# Editing a minibinder against a Corynebacterium DUF3239 domain-containing protein

The target is a DUF3239 domain-containing protein from Corynebacterium.

Target sequence: MGKTQQLYDSHPLAPAVITENTGTTVTLTALVNTNVDPALPPRWGVTSLVVKPIPNTGDKIGTRVPVTAVGAQRSTHDKNHWQTITPMPIAWATPDEDVIATARKSVPQEQWHVLDKARKKDAVIQDSKNSLVLI

Starting binder: SLYYYYKNEAKRIAKVFAKFHKAEAKEYKKKTGKKLGYYADAYYNKDDDEFVIVVDINGQDFEIGLPVNQ

The two are predicted to dock like this:
Amino acid sequence: MGKTQQLYDSHPLAPAVITENTGTTVTLTALVNTNVDPALPPRWGVTSLVVKPIPNTGDKIGTRVPVTAVGAQRSTHDKNHWQTITPMPIAWATPDEDVIATARKSVPQEQWHVLDKARKKDAVIQDSKNSLVLI
Amino acid sequence: SLYYYYKNEAKRIAKVFAKFHKAEAKEYKKKTGKKLGYYADAYYNKDDDEFVIVVDINGQDFEIGLPVNQ
Repeated sequence: MGKTQQLYDSHPLAPAVITENTGTTVTLTALVNTNVDPALPPRWGVTSLVVKPIPNTGDKIGTRVPVTAVGAQRSTHDKNHWQTITPMPIAWATPDEDVIATARKSVPQEQWHVLDKARKKDAVIQDSKNSLVLI
Repeated sequence: SLYYYYKNEAKRIAKVFAKFHKAEAKEYKKKTGKKLGYYADAYYNKDDDEFVIVVDINGQDFEIGLPVNQ
């Protein structure tokens, strides 16, 4: 078990998909666990980023993109939940296609399904650009 | 103030990204014999209310905007 796995323990792997493509940017929509305590049953949220095309990654709508979920903010009144989570594609850390593919396969299939259902609603995609959207 | 809070969060996120990159670059060198060039930093752009992360992978520079709230 390498040091990368220890980092995933602190910043869990999560599923993301490309949900929009403008030709110069893509929208990356991720399913993330908003519970600070990872031992609790997951409390799912959706967050989206508009970014430049991700290196070594296809840009088609529906492309599955493994990310790490980095909790970036907490409320002084809600210490049990992340207020924001930054989904960081694995491809931003490495060009190694084997690492990226392994990360994609390591995300449980049920999480991809939950994300696929949530992203059918355009309002979820648009609202999640500005805040975590609980589902 | 909220500005300094977000500035500190940008630095924290950049440090997390740098740790991932450093670990992956070390494993990549073991695996391939090749050294990955890496650099990551972040700053808060208040005009667009976003973090801007600058990344260099194998001599290619990227700027990646990350919205921070709202």

All structures and outcomes here are computed predictions, and none comes from an assay.

Step 1. The edit is E24L, in the binder's first helix, where the glutamate hydrogen-bonds to target T4 and rests against T94. E24L makes predicted binding much weaker. The variant has no reliable pose, so I can only infer that this spot beside two threonines prefers a polar side chain.

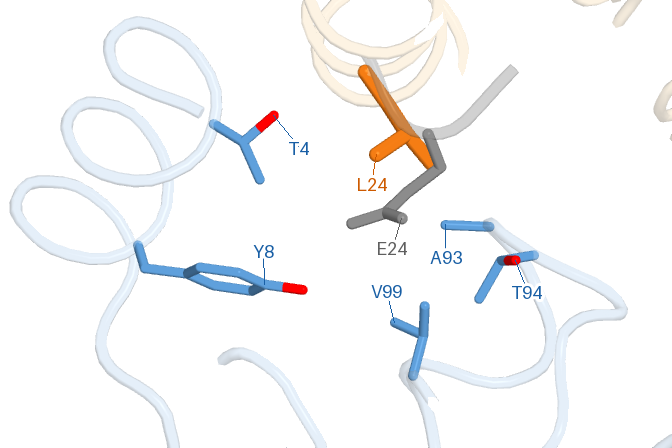
E24L near target T4 and T94, with the old side chain gray, the new one orange and target residues blue. The close-ups each come from a single predicted structure, whose polar contacts are dashed; the text follows the consensus of the predictions, so the two can differ.

Step 2. E9R reverses the charge of a helix residue that only grazes target A72. In this binder, E9R reduces predicted binding. Its placement becomes uncertain, and so light a starting contact does not explain the loss.

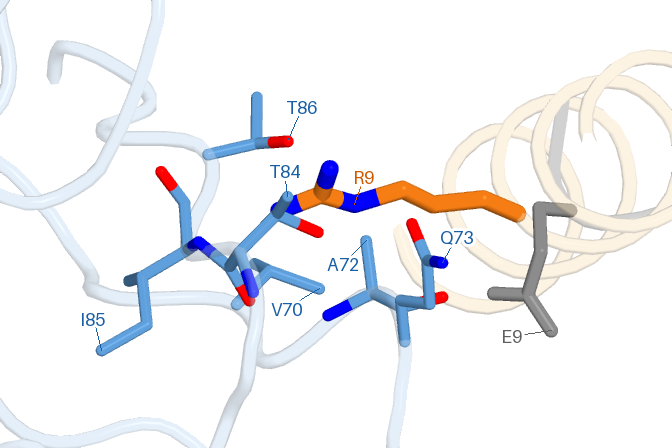
E9R laid onto the earlier design's pose, near target A72, Q73 and T84.

Step 3. K31H replaces a helix lysine that forms salt bridges with target D96 and D98. It would seem that K31H leaves predicted affinity far lower. No dependable pose emerges. Histidine is shorter and mostly uncharged, so it probably cannot satisfy that acidic pair.

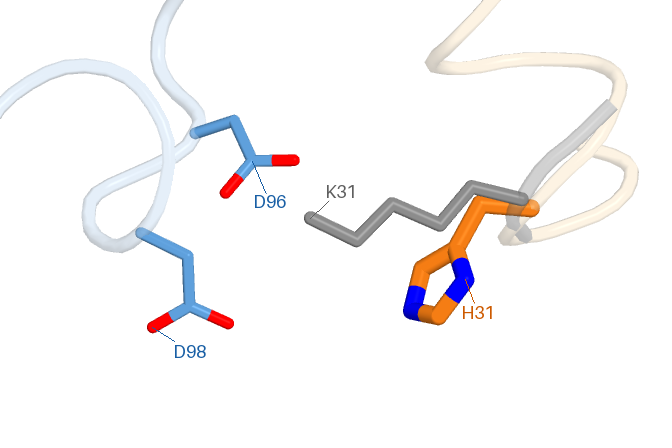
K31H with target D96 and D98.

Step 4. H21L+A23K alters two helix positions: H21 lies against target A93 and hydrogen-bonds to its backbone, while A23 brushes target K3, T4 and L7. Given both edits, the variant is expected to bind far less well than the best design so far. Its pose is uncertain. Leucine cannot make that hydrogen bond, and lysine brings positive charge near target K3; either could be responsible.

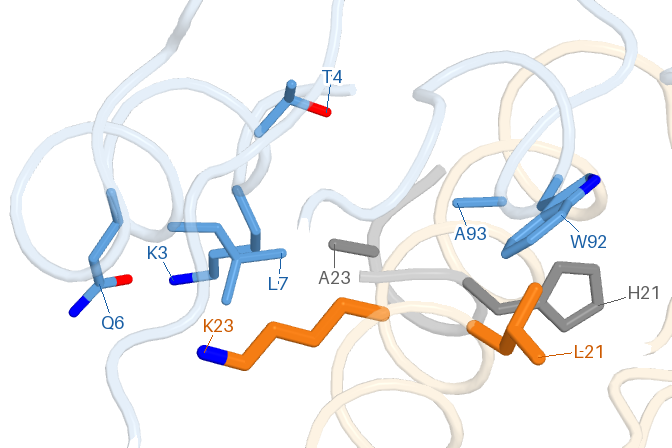
H21L+A23K with target K3, T4, L7, W92 and A93.

Step 5. Y28Q exchanges a helix tyrosine lying against target P95 and D96. With Y28Q, the modelled binder may well hold the target much less avidly. It has no trustworthy pose. Aromatic rings stack well on proline, and glutamine likely offers too little flat surface.

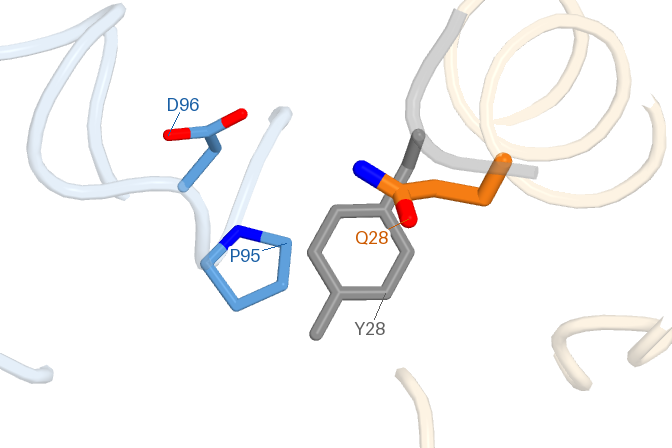
Y28Q with target P95 and D96.

Step 6. Y5L sits near the start of the helix, where the tyrosine leans on target Q73. Within the binder, Y5L increases predicted affinity, and it is carried forward. The leucine itself only skims target R74, but binder E9 now packs against R74, forms a salt bridge with it and hydrogen-bonds to target T84. Binder E24 loses its bond to target T4. The smaller side chain may let this end of the helix settle better.

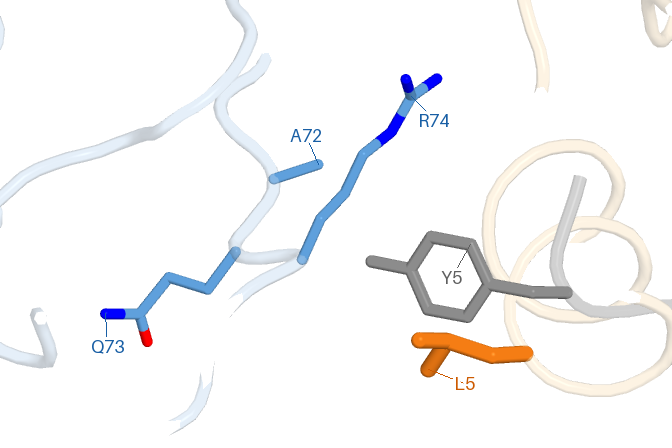
Y5L with target A72, Q73 and R74.

Step 7. Y6T changes the neighbouring tyrosine, which now rests on target R74. Y6T makes computed binding much weaker. Threonine keeps no consistent contact, and binder E9 loses its hold on target R74 and T84, although binder I13 picks up target A72. The long aromatic side chain seems to brace this end of the helix.

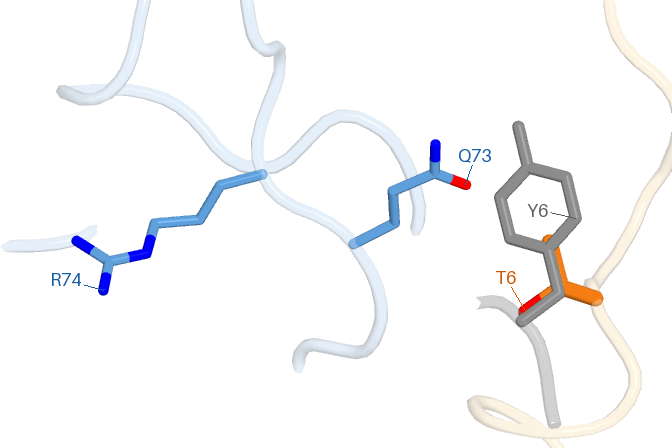
Y6T with target Q73 and R74.

Step 8. K31Y+D61Q replaces two residues in salt bridges, helix K31 with target D96 and third-strand D61 with target K52. In this binder, the pair reduces predicted binding. Neither new side chain stays in touch with the target. Losing complementary charges is the likely cause, though I cannot divide the cost between them.

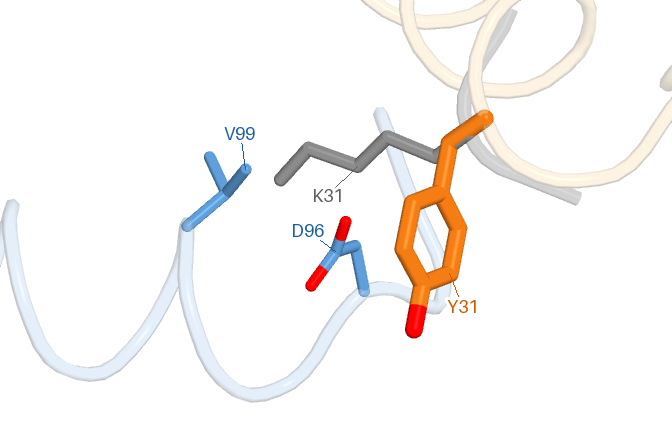
K31Y with target D96 and V99.

Step 9. Y28N returns to the binder tyrosine covering target P95 and D96. It would seem that Y28N leaves modelled affinity far lower. The complex cannot be placed with confidence. Both amides fare badly here, which suggests that the broad ring is what matters.

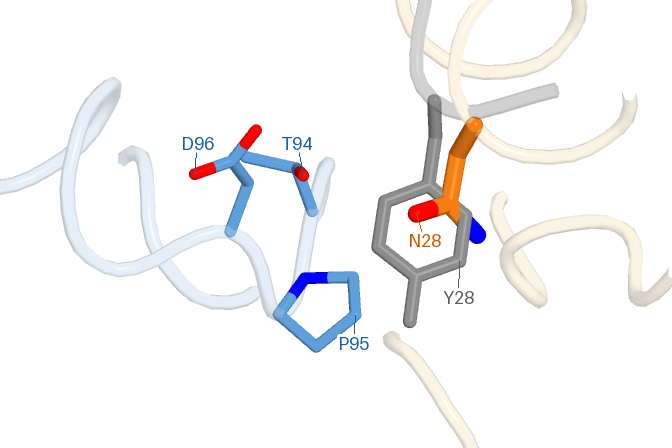
Y28N laid onto the earlier design's pose, with target T94, P95 and D96.

Step 10. In E24N+E63Y, the helix glutamate lies against target A93 and T94, and the third-strand glutamate just reaches target V51. Given these edits, the variant is expected to far surpass the best design so far in binding, and both are kept.

N24 retains the same packing, and Y63 only grazes target V51 and W92. More happens at the helix's start: binder L2 gains target Q83 and T84, and L5 gains A72, while binder Y6 and E9 release target R74. Asparagine stays polar, unlike the earlier leucine, and removing two negative charges may help, but neither edit is tested alone.

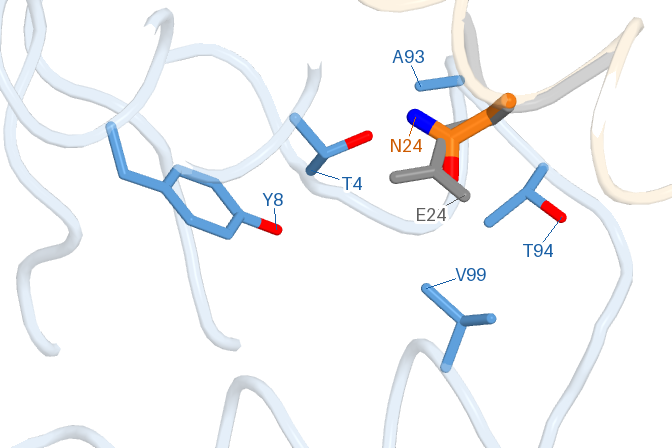
E24N with target T4, A93 and T94.

Step 11. L5M changes a binder leucine now nestled among target A72, Q73, R74, Q83 and T84. With L5M, the binder is predicted to bind much less avidly. Methionine touches only R74. Binder Y6 and E9 return to R74, while L2 loses target Q83 and T84, and the hydrogen bond to T84 passes from Y6 to E9. Leucine's compact, branched shape probably fits this niche better.

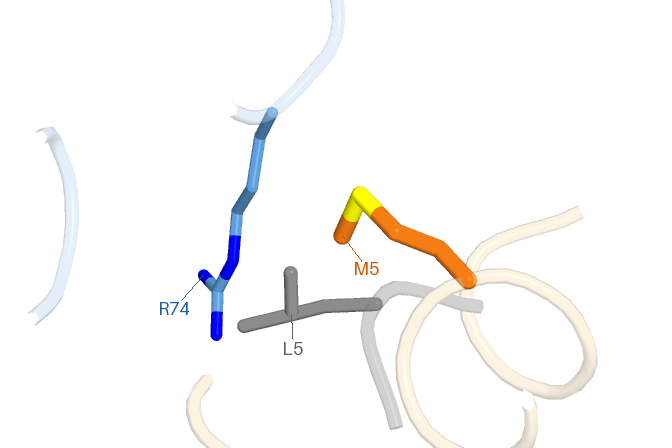
L5M with target R74, the old binder laid onto the new pose.

Step 12. Y6A+L66A trims the helix tyrosine that packs against and hydrogen-bonds to target T84, along with a third-strand leucine that brushes target T86. Together they sharply decrease predicted affinity. Neither alanine holds a contact, binder L2 leaves target Q83 and T84, and L5 leaves A72. Step 7 makes me suspect Y6A, though L66A could also loosen the binder's own packing.

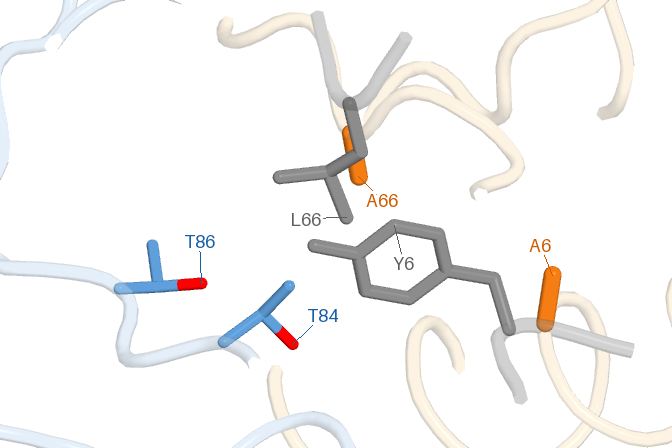
Y6A+L66A with target T84 and T86.

Step 13. I57L is in the binder's second strand, where isoleucine rests on target W92. I57L makes predicted binding stronger and is carried forward. Leucine keeps W92 and also reaches target A93 and T94. Moving the branch one carbon outward apparently spreads the same hydrophobic bulk over more of the target.

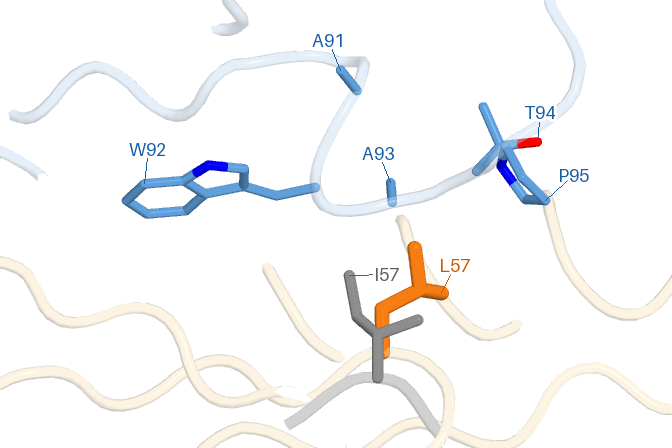
I57L with target W92, A93 and T94.

Step 14. Y6N+A23V replaces the binder tyrosine bonded to target T84 and the alanine skimming target K3, T4 and L7. In this binder, the combination greatly reduces predicted binding. V23 packs against T4 and L7, but N6 has no lasting contact and the pose shifts. Binder I13 gains target M88 and F17 gains W92 and A93, while binder L2 and L5 lose contacts. Losing the tyrosine again looks costly, though valine may also displace the helix.

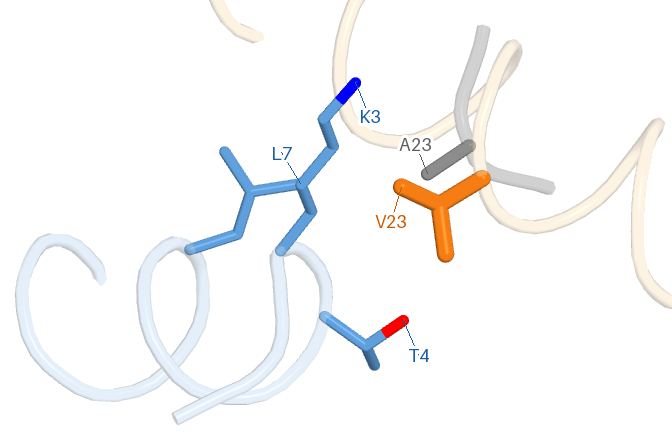
A23V with target K3, T4 and L7.

Step 15. F62Y adds a hydroxyl to a third-strand ring lying against target K52, P55 and W92. It would seem that F62Y leaves predicted affinity about where it was, so phenylalanine stays. Tyrosine keeps all those partners, although binder H21 loses target M88. The shared ring presumably does the work.

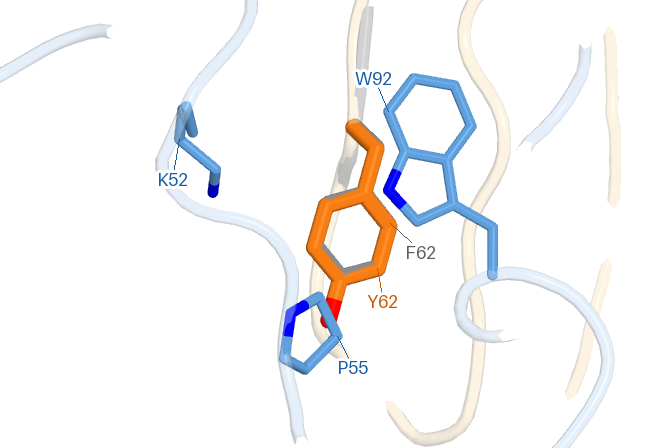
F62Y with target K52, P55 and W92.

Step 16. L5Y+F20M changes the helix leucine set among target A72, Q73, R74, Q83 and T84, and the phenylalanine on target L7 and Y8. Given these edits, the variant is expected to bind far worse than the best design so far. Y5 touches only Q73, and M20 trades L7 for target T68. Binder F17 and I64 gain contacts, but L2 loses target Q83 and T84, and Y6 its hydrogen bond. Undoing step 6 probably contributes, leaving methionine's share unclear.

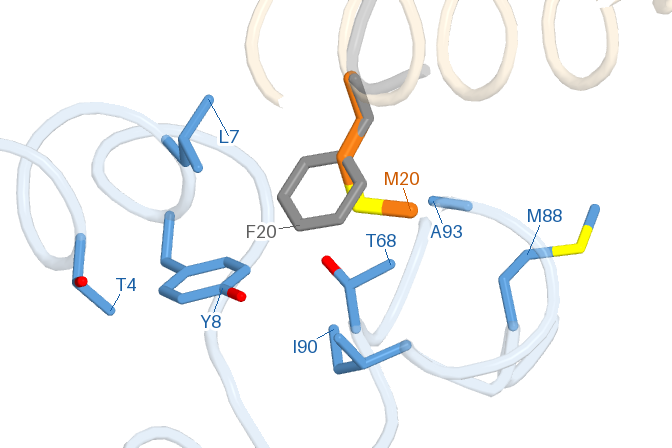
F20M with target L7, Y8 and T68.

Step 17. F17Y+F62I alters the helix ring on target V70, T86 and M88, and the strand ring on target K52, P55 and W92. With both, the binder is predicted to bind much less avidly. Y17 loses T86, and I62 keeps only W92. Binder I13, H21 and V55 also lose target T86, M88 and W92, respectively. A hydroxyl in a largely hydrophobic patch or the missing ring at 62 could each explain this.

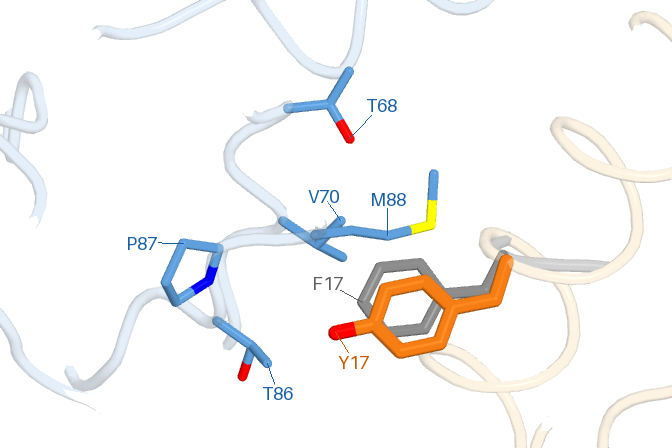
F17Y with target V70, T86 and M88.

The best design overall comes from step 13 and carries Y5L+E24N+I57L+E63Y. It has a confidently modelled interface and is predicted to bind far better than the starting binder.

Final binder: SLYYLYKNEAKRIAKVFAKFHKANAKEYKKKTGKKLGYYADAYYNKDDDEFVIVVDLNGQDFYIGLPVNQ

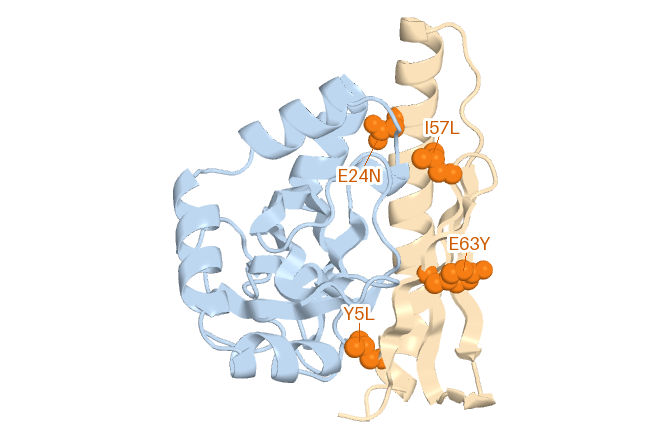
The final complex, with the target pale blue, the binder pale orange and side chains that differ from the start as orange spheres.

The predictions favor a helix held at both ends. At its start, they favor leucine at binder position 5 and tyrosine at 6, joined by L2, around target Q83, T84 and the stretch from A72 to R74. At its far end, they favor an aromatic ring at 28 over target P95 and lysine at 31 facing target D96 and D98.

In between, binder I13, V16, F17 and F20 lay hydrophobic side chains across target L7, Y8, H11, V70, T86 and M88, while binder R12 and H21 hydrogen-bond to the target backbone. These roles rest mostly on the modelled structure, since none was edited alone. Position 24 appears to suit a polar residue, with asparagine favored in company with Y63. The binder's strands gather V55, L57, F62 and I64 around target W92, with leucine preferred to isoleucine at 57 and either phenylalanine or tyrosine accepted at 62.

The predictions argue against methionine or tyrosine at 5, small residues at 6, arginine at 9, leucine at 24, amides at 28 and losing the positive charge at 31. They also favor judging an edit across the whole interface, because a new local contact can come with losses further along the helix.